Side-chain swaps in a minibinder against an HTH TetR-type domain-containing protein

Target, an HTH TetR-type domain-containing protein: MQTNKSTPRKDRTKMHFQQALIALTKEKGFHSVSVKDIVQYAKYNRSTFYIHYRDKFELAEDLLCTNFTLLEESFEKPYKLKREFNTDLLKQGSFHIISSIYNNREFYDLLNYVDTIPKLHTRFPQIILKMYQEKFEFKTINDLPVNMDYFKRYTAYGFFGLLAHWIHTGFQTPQEELIKEVIMLAQTHMASVKYIGKQ

Starting minibinder, 82 residues: MTKEEVIALLQELIDDPDKPLTAEELQEMSEYLQRKAAEEDEDLGFLFLFIDGMLHEAFVNQGDPSYRRFLLIFVLNFVRDN

Predicted starting complex, target first:
């Protein structure tokens, strides 16, 4: 079992490098960012960088994985395993994903940049679809016999479109208002949601 | 069009927000995305079709340069990555 001291210090150092990469990517574009830039911004030396990462591409991959793991966790957090949840009971606390995106908005703002983190624009929609396909079961209003694969894709990409637009506008819509609209949209076509866990 | 030609055109449209995306350009890029969708596995292929939808949205929303720009950036980076 790893000691708690080395884990928190390593996490803090990685976080500082990730924050540096975000800021520098916005400033001058990902392909123009050097390891020298990253360590200078984060106030570390090169040797410390190379303890954690081989190059900026490995750092970029870790940045994506870190944020999308947080996104996945936020999707799952409001729900209990195998518990069916009536959509009439959805509330502000049912949508931790929206606060997660806002709390990490400096990362998600990278979607607005041309020369940005590789794979960001592919992996963001993929993670949304994955969550609907693998983690949840749904019932339709009045048990309409909708093909569940179509239902999940329709719902996932509809939700993704709202999130992408919210990010594009610089998060103009307050979180509470966005959650309210998402709840009403879910209630138009879902009777219940059941969290089935990791597949 | 080739992947490189699609990327170049998207970059040109992003760099010059006053340059209109024409119906001919939309059609050519859309054909590329649809061809890629047919070549890829089911999940990535579906994403290419979704991205084609974003390209069409950019065409429809040319009166909103900020939104057009966002959509074109999304298409560009997706194509670049795949």
């Amino acid at each position: 079992m790893q000691t708690n001291k080395s884990t928190p210090r390593k996490d803090r150092t990685k976080m500082h490098f990730q924050q540096a990469l975000i800021a520098l990517t916005k400033e001058k574009g990902f392909h123009s960012v050097s390891v020298k830039d990253i360590v200078q911004y984060a106030k570390y030396n090169r040797s410390t960088f190379y303890i954690h990462y081989r190059d900026k591409f490995e750092l970029a991959e870790d940045l994506l994985c870190t944020n999308f793991t947080l996104l996945e966790e936020s999707f799952e957090k409001p729900y209990k395993l195998k518990r069916e949840f009536n959509t009439d009971l959805l509330k502000q606390g049912s949508f931790h994903i929206i606060s997660s995106i806002y709390n990490n908005r400096e990362f998600y703002d990278l979607l607005n940049y041309v020369d940005t983190i590789p794979k960001l624009h592919t992996r963001f929609p993929q993670i949304i679809l994955k969550m609907y396909q693998e983690k949840f079961e749904f019932k339709t209003i009045n048990d309409l016999p909708v093909n569940m694969d179509y239902f999940k894709r329709y719902t996932a990409y509809g939700f993704f479109g709202l999130l992408a637009h919210w990010i594009h506008t610089g998060f103009q819509t307050p979180q509470e208002e966005l959650i309210k609209e998402v709840i009403m949209l879910a209630q138009t076509h879902m009777a219940s949601v059941k969290y089935i866990g990791k597949q | 069009m080739t992947k490189e030609e699609v990327i170049a055109l998207l970059q040109e449209l992003i760099d010059d927000p006053d340059k209109p995306l024409t119906a001919e350009e939309l059609q050519e890029m859309s054909e590329y995305l649809q061809r890629k969708a047919a070549e890829e596995d089911e999940d990535l292929g579906f994403l290419f079709l979704f991205i084609d939808g974003m390209l069409h949205e950019a065409f429809v929303n040319q009166g909103d340069p900020s939104y057009r720009r966002f959509l074109l950036i999304f298409v560009l980076n997706f194509v670049r990555d795949n």

The site is mostly helical. It offers nonpolar side chains (Leu111, Pro125, Phe160, Ala164), a loop around Val114, and polar or charged groups (Arg153, Tyr157, His168). The binder faces it mainly with helices 3 and 4. Throughout, residues numbered above 100 are the target's and the rest are the binder's. None of these binders has been made or tested; all structures and outcomes are computed. Each step modifies the parent sequence, the best design up to that point.

1. Helix 4 receives leucine in place of both Tyr67 and Ile73, and tyrosine in place of Asn77. Tyr67 touches His165 and His168, Ile73 touches Asn112 and Val114, and Asn77 hydrogen-bonds to the Val114 backbone. The binder bearing these swaps is predicted to greatly underperform the parent sequence. No reliable pose emerges, so the cause is uncertain.

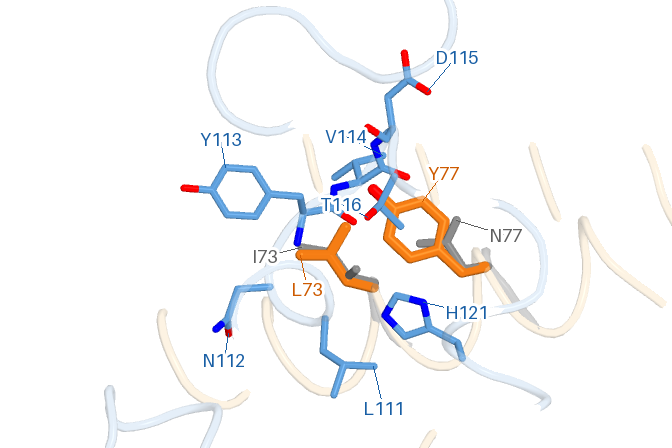
Tyrosine in place of Asn77 and leucine in place of Ile73, overlaid on the parent pose near Val114 and His121, with old side chains gray, new ones orange and target residues blue. Only one of the repeated predictions is pictured each time, with dashes for its possible hydrogen bonds; a bond that most other predictions lack is treated as absent in the text.

2. Methionine goes in place of Gln11, which grazes Val114 from helix 1, and glutamate in place of Phe46, which lies against Arg153 and Tyr157 from helix 3. After these swaps, the modelled binder holds the target more tightly than the parent sequence does, and both are kept. Met11 rests on Val114, while Glu46 forms a salt bridge with Arg153 and a hydrogen bond to Tyr157. Asp43 loses its bridge to Arg153, and Glu42 no longer sits near the like-charged Asp149. Better charge pairing, added packing or both may be responsible.

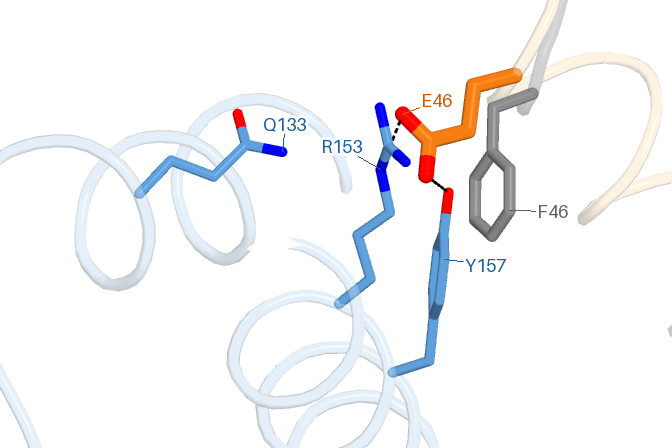
Glutamate in place of Phe46, beside Arg153 and Tyr157.

3. Tyr67 in helix 4 leans on His165 and His168. If we introduce tryptophan in its place, the prediction is tighter binding, and the swap is carried forward. Trp67 retains both histidines and also reaches Ala164, so its larger ring probably covers more of this surface.

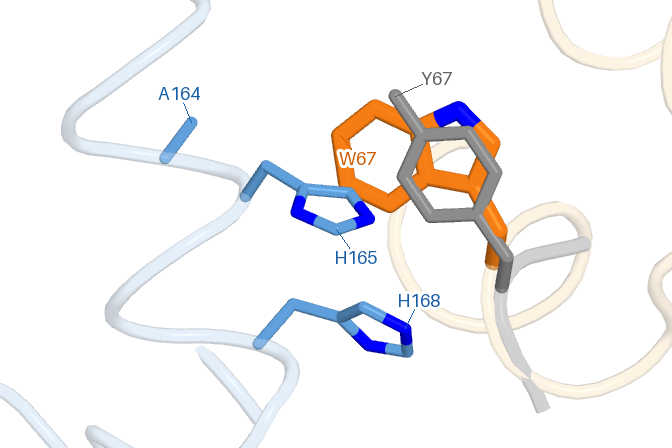
Tryptophan in place of Tyr67, beside Ala164, His165 and His168.

4. This step puts lysine in place of Ile7, outside the interface, and phenylalanine in place of Glu46, the partner of Arg153 and Tyr157. All told, the variant is predicted to bind much more weakly. Phe46 touches Arg153 but makes neither polar bond, and Glu42 again approaches Asp149. This suggests that the acid matters, although Lys7, still without steady target contact, could disturb the fold.

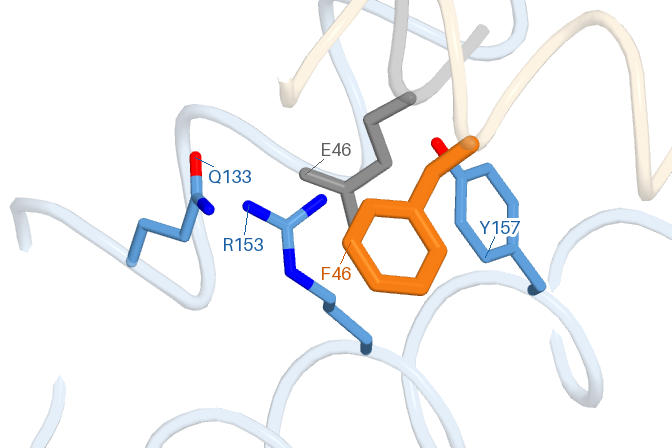
Phenylalanine in place of Glu46, beside Arg153 and Tyr157.

5. Helix 2 takes lysine in place of Gln34 and arginine in place of Lys36, and helix 3 takes alanine in place of Val60. None of the old residues steadily touches the target. For predicted binding, the combination is beneficial, and it joins the parent sequence. The new residues also stay off the interface, so contacts do not explain the gain.

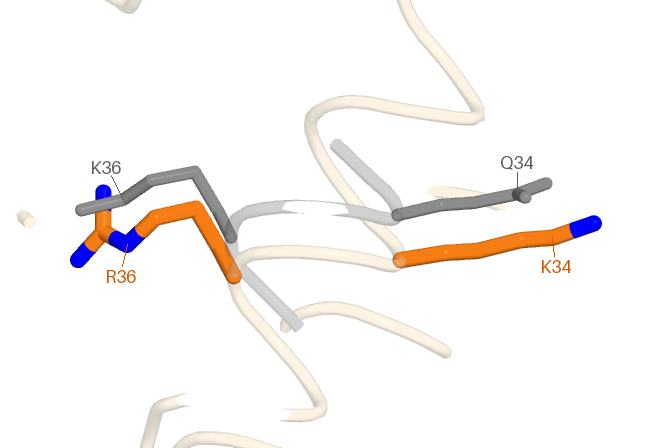
Lysine in place of Gln34 and arginine in place of Lys36, with no target residue close enough to draw.

6. Isoleucine goes in place of Phe70, which sits among Leu111, Asn112, Ala164 and His168, and aspartate in place of the terminal Asn82, which hydrogen-bonds to Thr122. The computed outcome is a strongly destabilized complex. The binder cannot be placed confidently; isoleucine may underfill the ring's space, but either swap could be responsible.

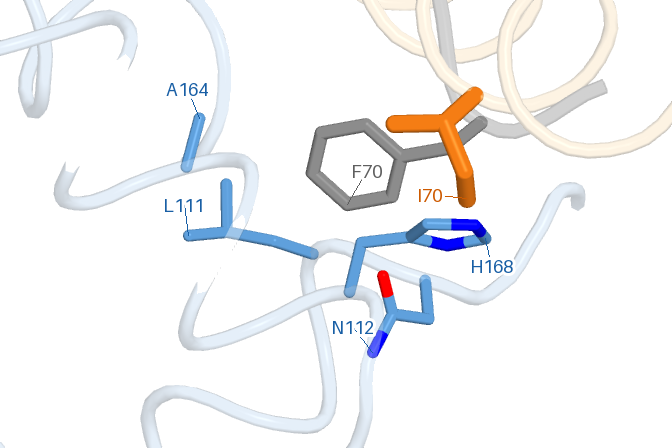
Isoleucine in place of Phe70, near Leu111, Asn112, Ala164 and His168.

7. The swaps are valine in place of Ile14, which brushes Val114, and tyrosine in place of Ile73, which rests against it. In the prediction, this binder falls far short of the parent sequence. Tyr73 spreads across Asn112, Tyr113 and Val114, but Met11 and Val14 lose Val114, and Trp67 loses Ala164. The bulky ring may shift the binder's seating.

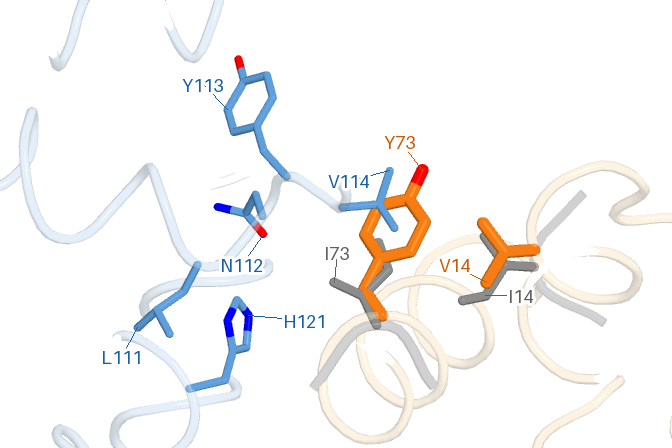
Tyrosine in place of Ile73 and valine in place of Ile14, with Asn112, Tyr113 and Val114.

8. Tyrosine goes in place of Glu46, which pairs with Arg153, and asparagine in place of Phe70, which spans Leu111, Asn112, Ala164 and His168. After these swaps, the binder is expected to hold the target far more loosely. Tyr46 touches Arg153 without a salt bridge, and Asn70 keeps only His168, to which it hydrogen-bonds. Glu42 and Asp43 now bridge to Arg153, apparently without making up the losses.

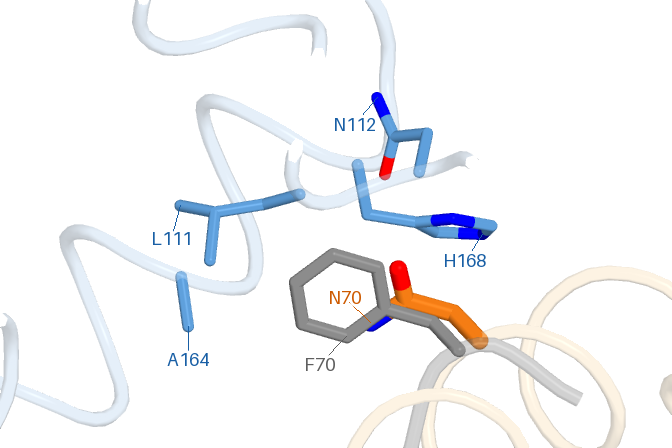
Asparagine in place of Phe70, near Leu111, Asn112, Ala164 and His168.

9. Phe50 and Phe74 both cover Pro125 and Phe160, and Phe78 meets Thr122. If we introduce tryptophan, valine and methionine in their respective places, the prediction is much looser binding. Trp50 keeps only Tyr157 and Phe160, Val74 and Met78 touch only His121, and Leu47 and Met54 lose packing. Shape seems to matter here as well as hydrophobicity.

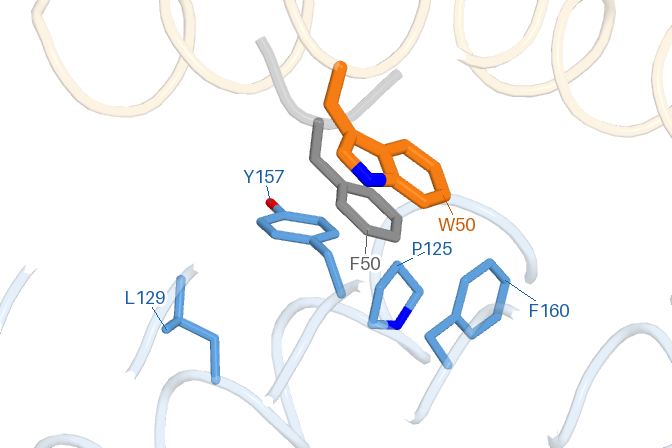
Tryptophan in place of Phe50, near Pro125, Leu129, Tyr157 and Phe160.

10. This step puts arginine in place of Ile14, at the edge of Val114, and aspartate in place of Leu47, which lies on Pro125 and Gln126. Overall, the variant is computed to bind far more weakly. Its pose is unresolved, though burying a charge against Pro125 would plausibly be costly.

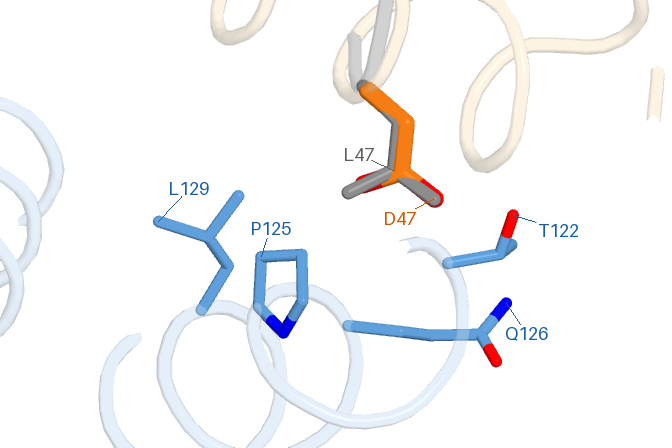
Aspartate in place of Leu47, overlaid on the parent pose near Pro125 and Gln126.

11. Isoleucine goes in place of Phe50, leucine in place of Met54 and glutamine in place of Trp67. Phe50 and Met54 share Phe160, while Trp67 covers Ala164, His165 and His168. For predicted binding, the set is harmful. Ile50 keeps Leu129 and Tyr157 but loses Pro125 and Phe160, Leu54 loses steady contact, and Gln67 only hydrogen-bonds to His168. Reduced nonpolar coverage is the likely cause.

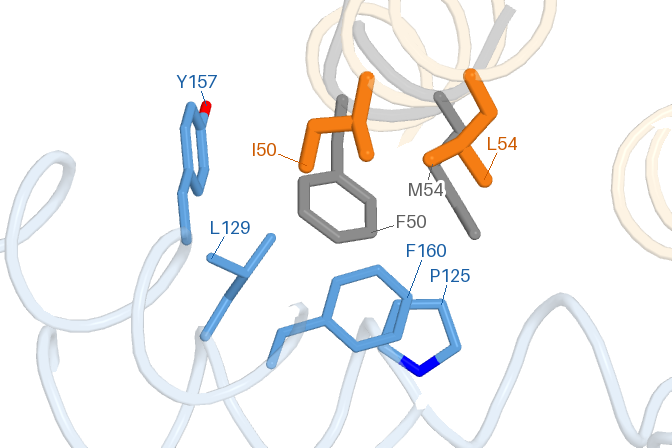
Isoleucine in place of Phe50 and leucine in place of Met54, with Pro125, Leu129, Tyr157 and Phe160.

12. Helix 4 takes serine in place of Trp67, valine in place of Ile73 and tyrosine in place of Asp81. The old residues contact the His168 patch, Val114 and Lys119, respectively. The modelled outcome is a much less stable complex. Val73 retains Val114 and Tyr81 adds Pro118, but Ser67 scarcely reaches His168, and Phe50, Met54 and Phe74 all lose packing. Removing the large ring may loosen the wider interface.

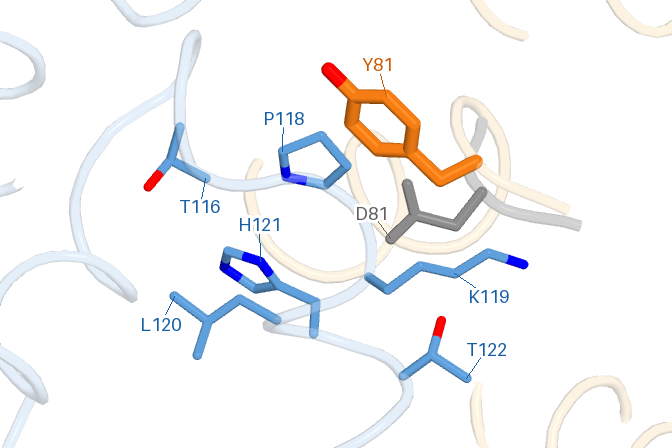
Tyrosine in place of Asp81, near Pro118 and Lys119.

13. Glycine goes in place of Ser66, which hydrogen-bonds to His168 from helix 4. The binder bearing this swap is predicted to perform about like the parent sequence, which is retained. Gly66 only grazes His168, suggesting that the hydrogen bond contributes little.

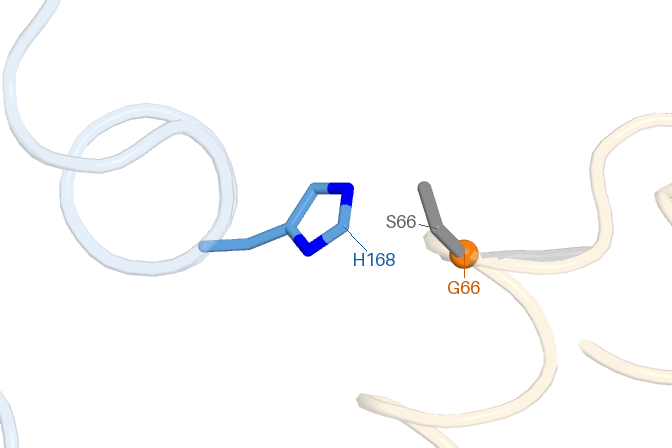
Glycine in place of Ser66, beside His168.

14. The swaps are tyrosine in place of Leu47, which contacts Pro125 and Gln126, and leucine in place of Phe78, which contacts Thr122. With both present, the modelled binder holds on much more loosely than the parent sequence. Tyr47 hydrogen-bonds to the His121 backbone, but Leu78 hardly meets Thr122, and Phe50, Met54 and Trp67 lose contacts. The tyrosine may wedge the surfaces apart.

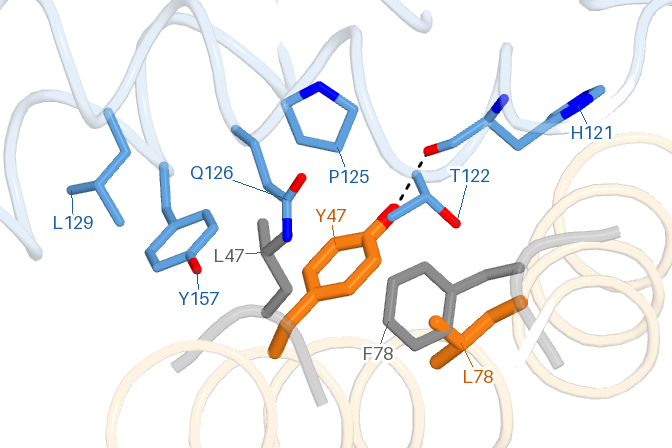
Tyrosine in place of Leu47 and leucine in place of Phe78, near His121, Thr122 and Pro125.

15. Phe74 nestles among Leu111, His121, Pro125 and Phe160, and Asn77 hydrogen-bonds to the backbone of Tyr113 and Val114. If we introduce isoleucine in place of Phe74 and aspartate in place of Asn77, the prediction is far looser binding. No dependable pose results. Isoleucine lacks the ring's reach and aspartate lacks the amide's hydrogen-bond donor, so either could contribute.

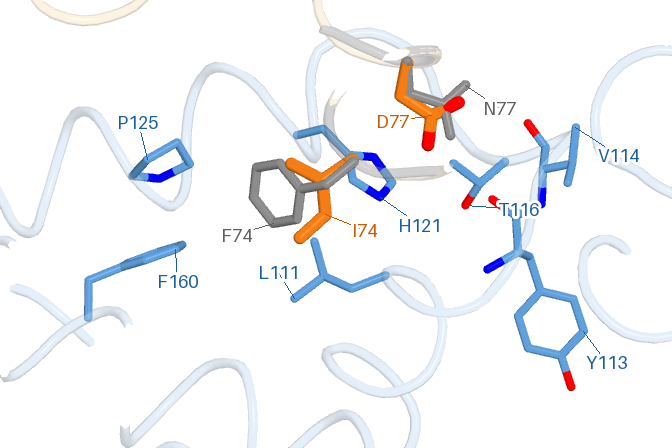
Isoleucine in place of Phe74 and aspartate in place of Asn77, overlaid on the parent pose near Val114, His121 and Phe160.

The best design comes from step 5 and carries Met11, Lys34, Arg36, Glu46, Ala60 and Trp67. It is predicted to bind far better than the starting minibinder, with a confidently modelled interface.

Final sequence: MTKEEVIALLMELIDDPDKPLTAEELQEMSEYLKRRAAEEDEDLGELFLFIDGMLHEAFANQGDPSWRRFLLIFVLNFVRDN

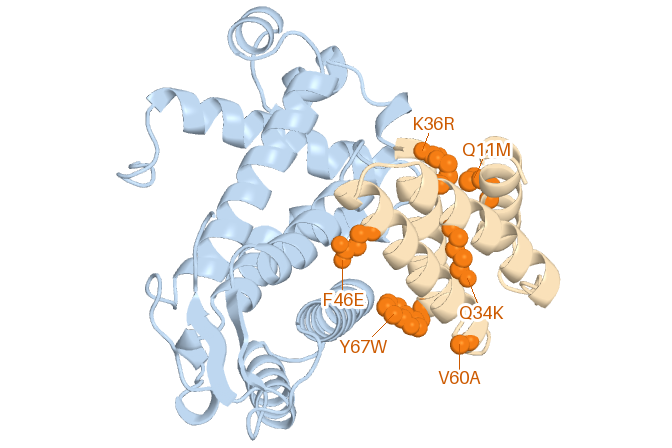
The final complex, with the target pale blue, the binder pale orange and side chains that differ from the start as orange spheres.

Against this target, the predictions favor a closely fitted nonpolar face: leucine at binder position 47, methionine at 54, and phenylalanines at 50, 70, 74 and 78. Tryptophan at 67, over Ala164, His165 and His168, is the only gain traced to a single swap; the other preferences are inferred from combined swaps. Around this face, the predictions favor an acid at 46 for Arg153, an amide at 77 for the loop backbone, and medium-sized nonpolar residues at 11 and 73 for Val114. They disfavor shrinking the aromatic residues or exchanging them for small polar ones, placing charge at 47, and adding bulk at 47 or 73, even where a new contact appears.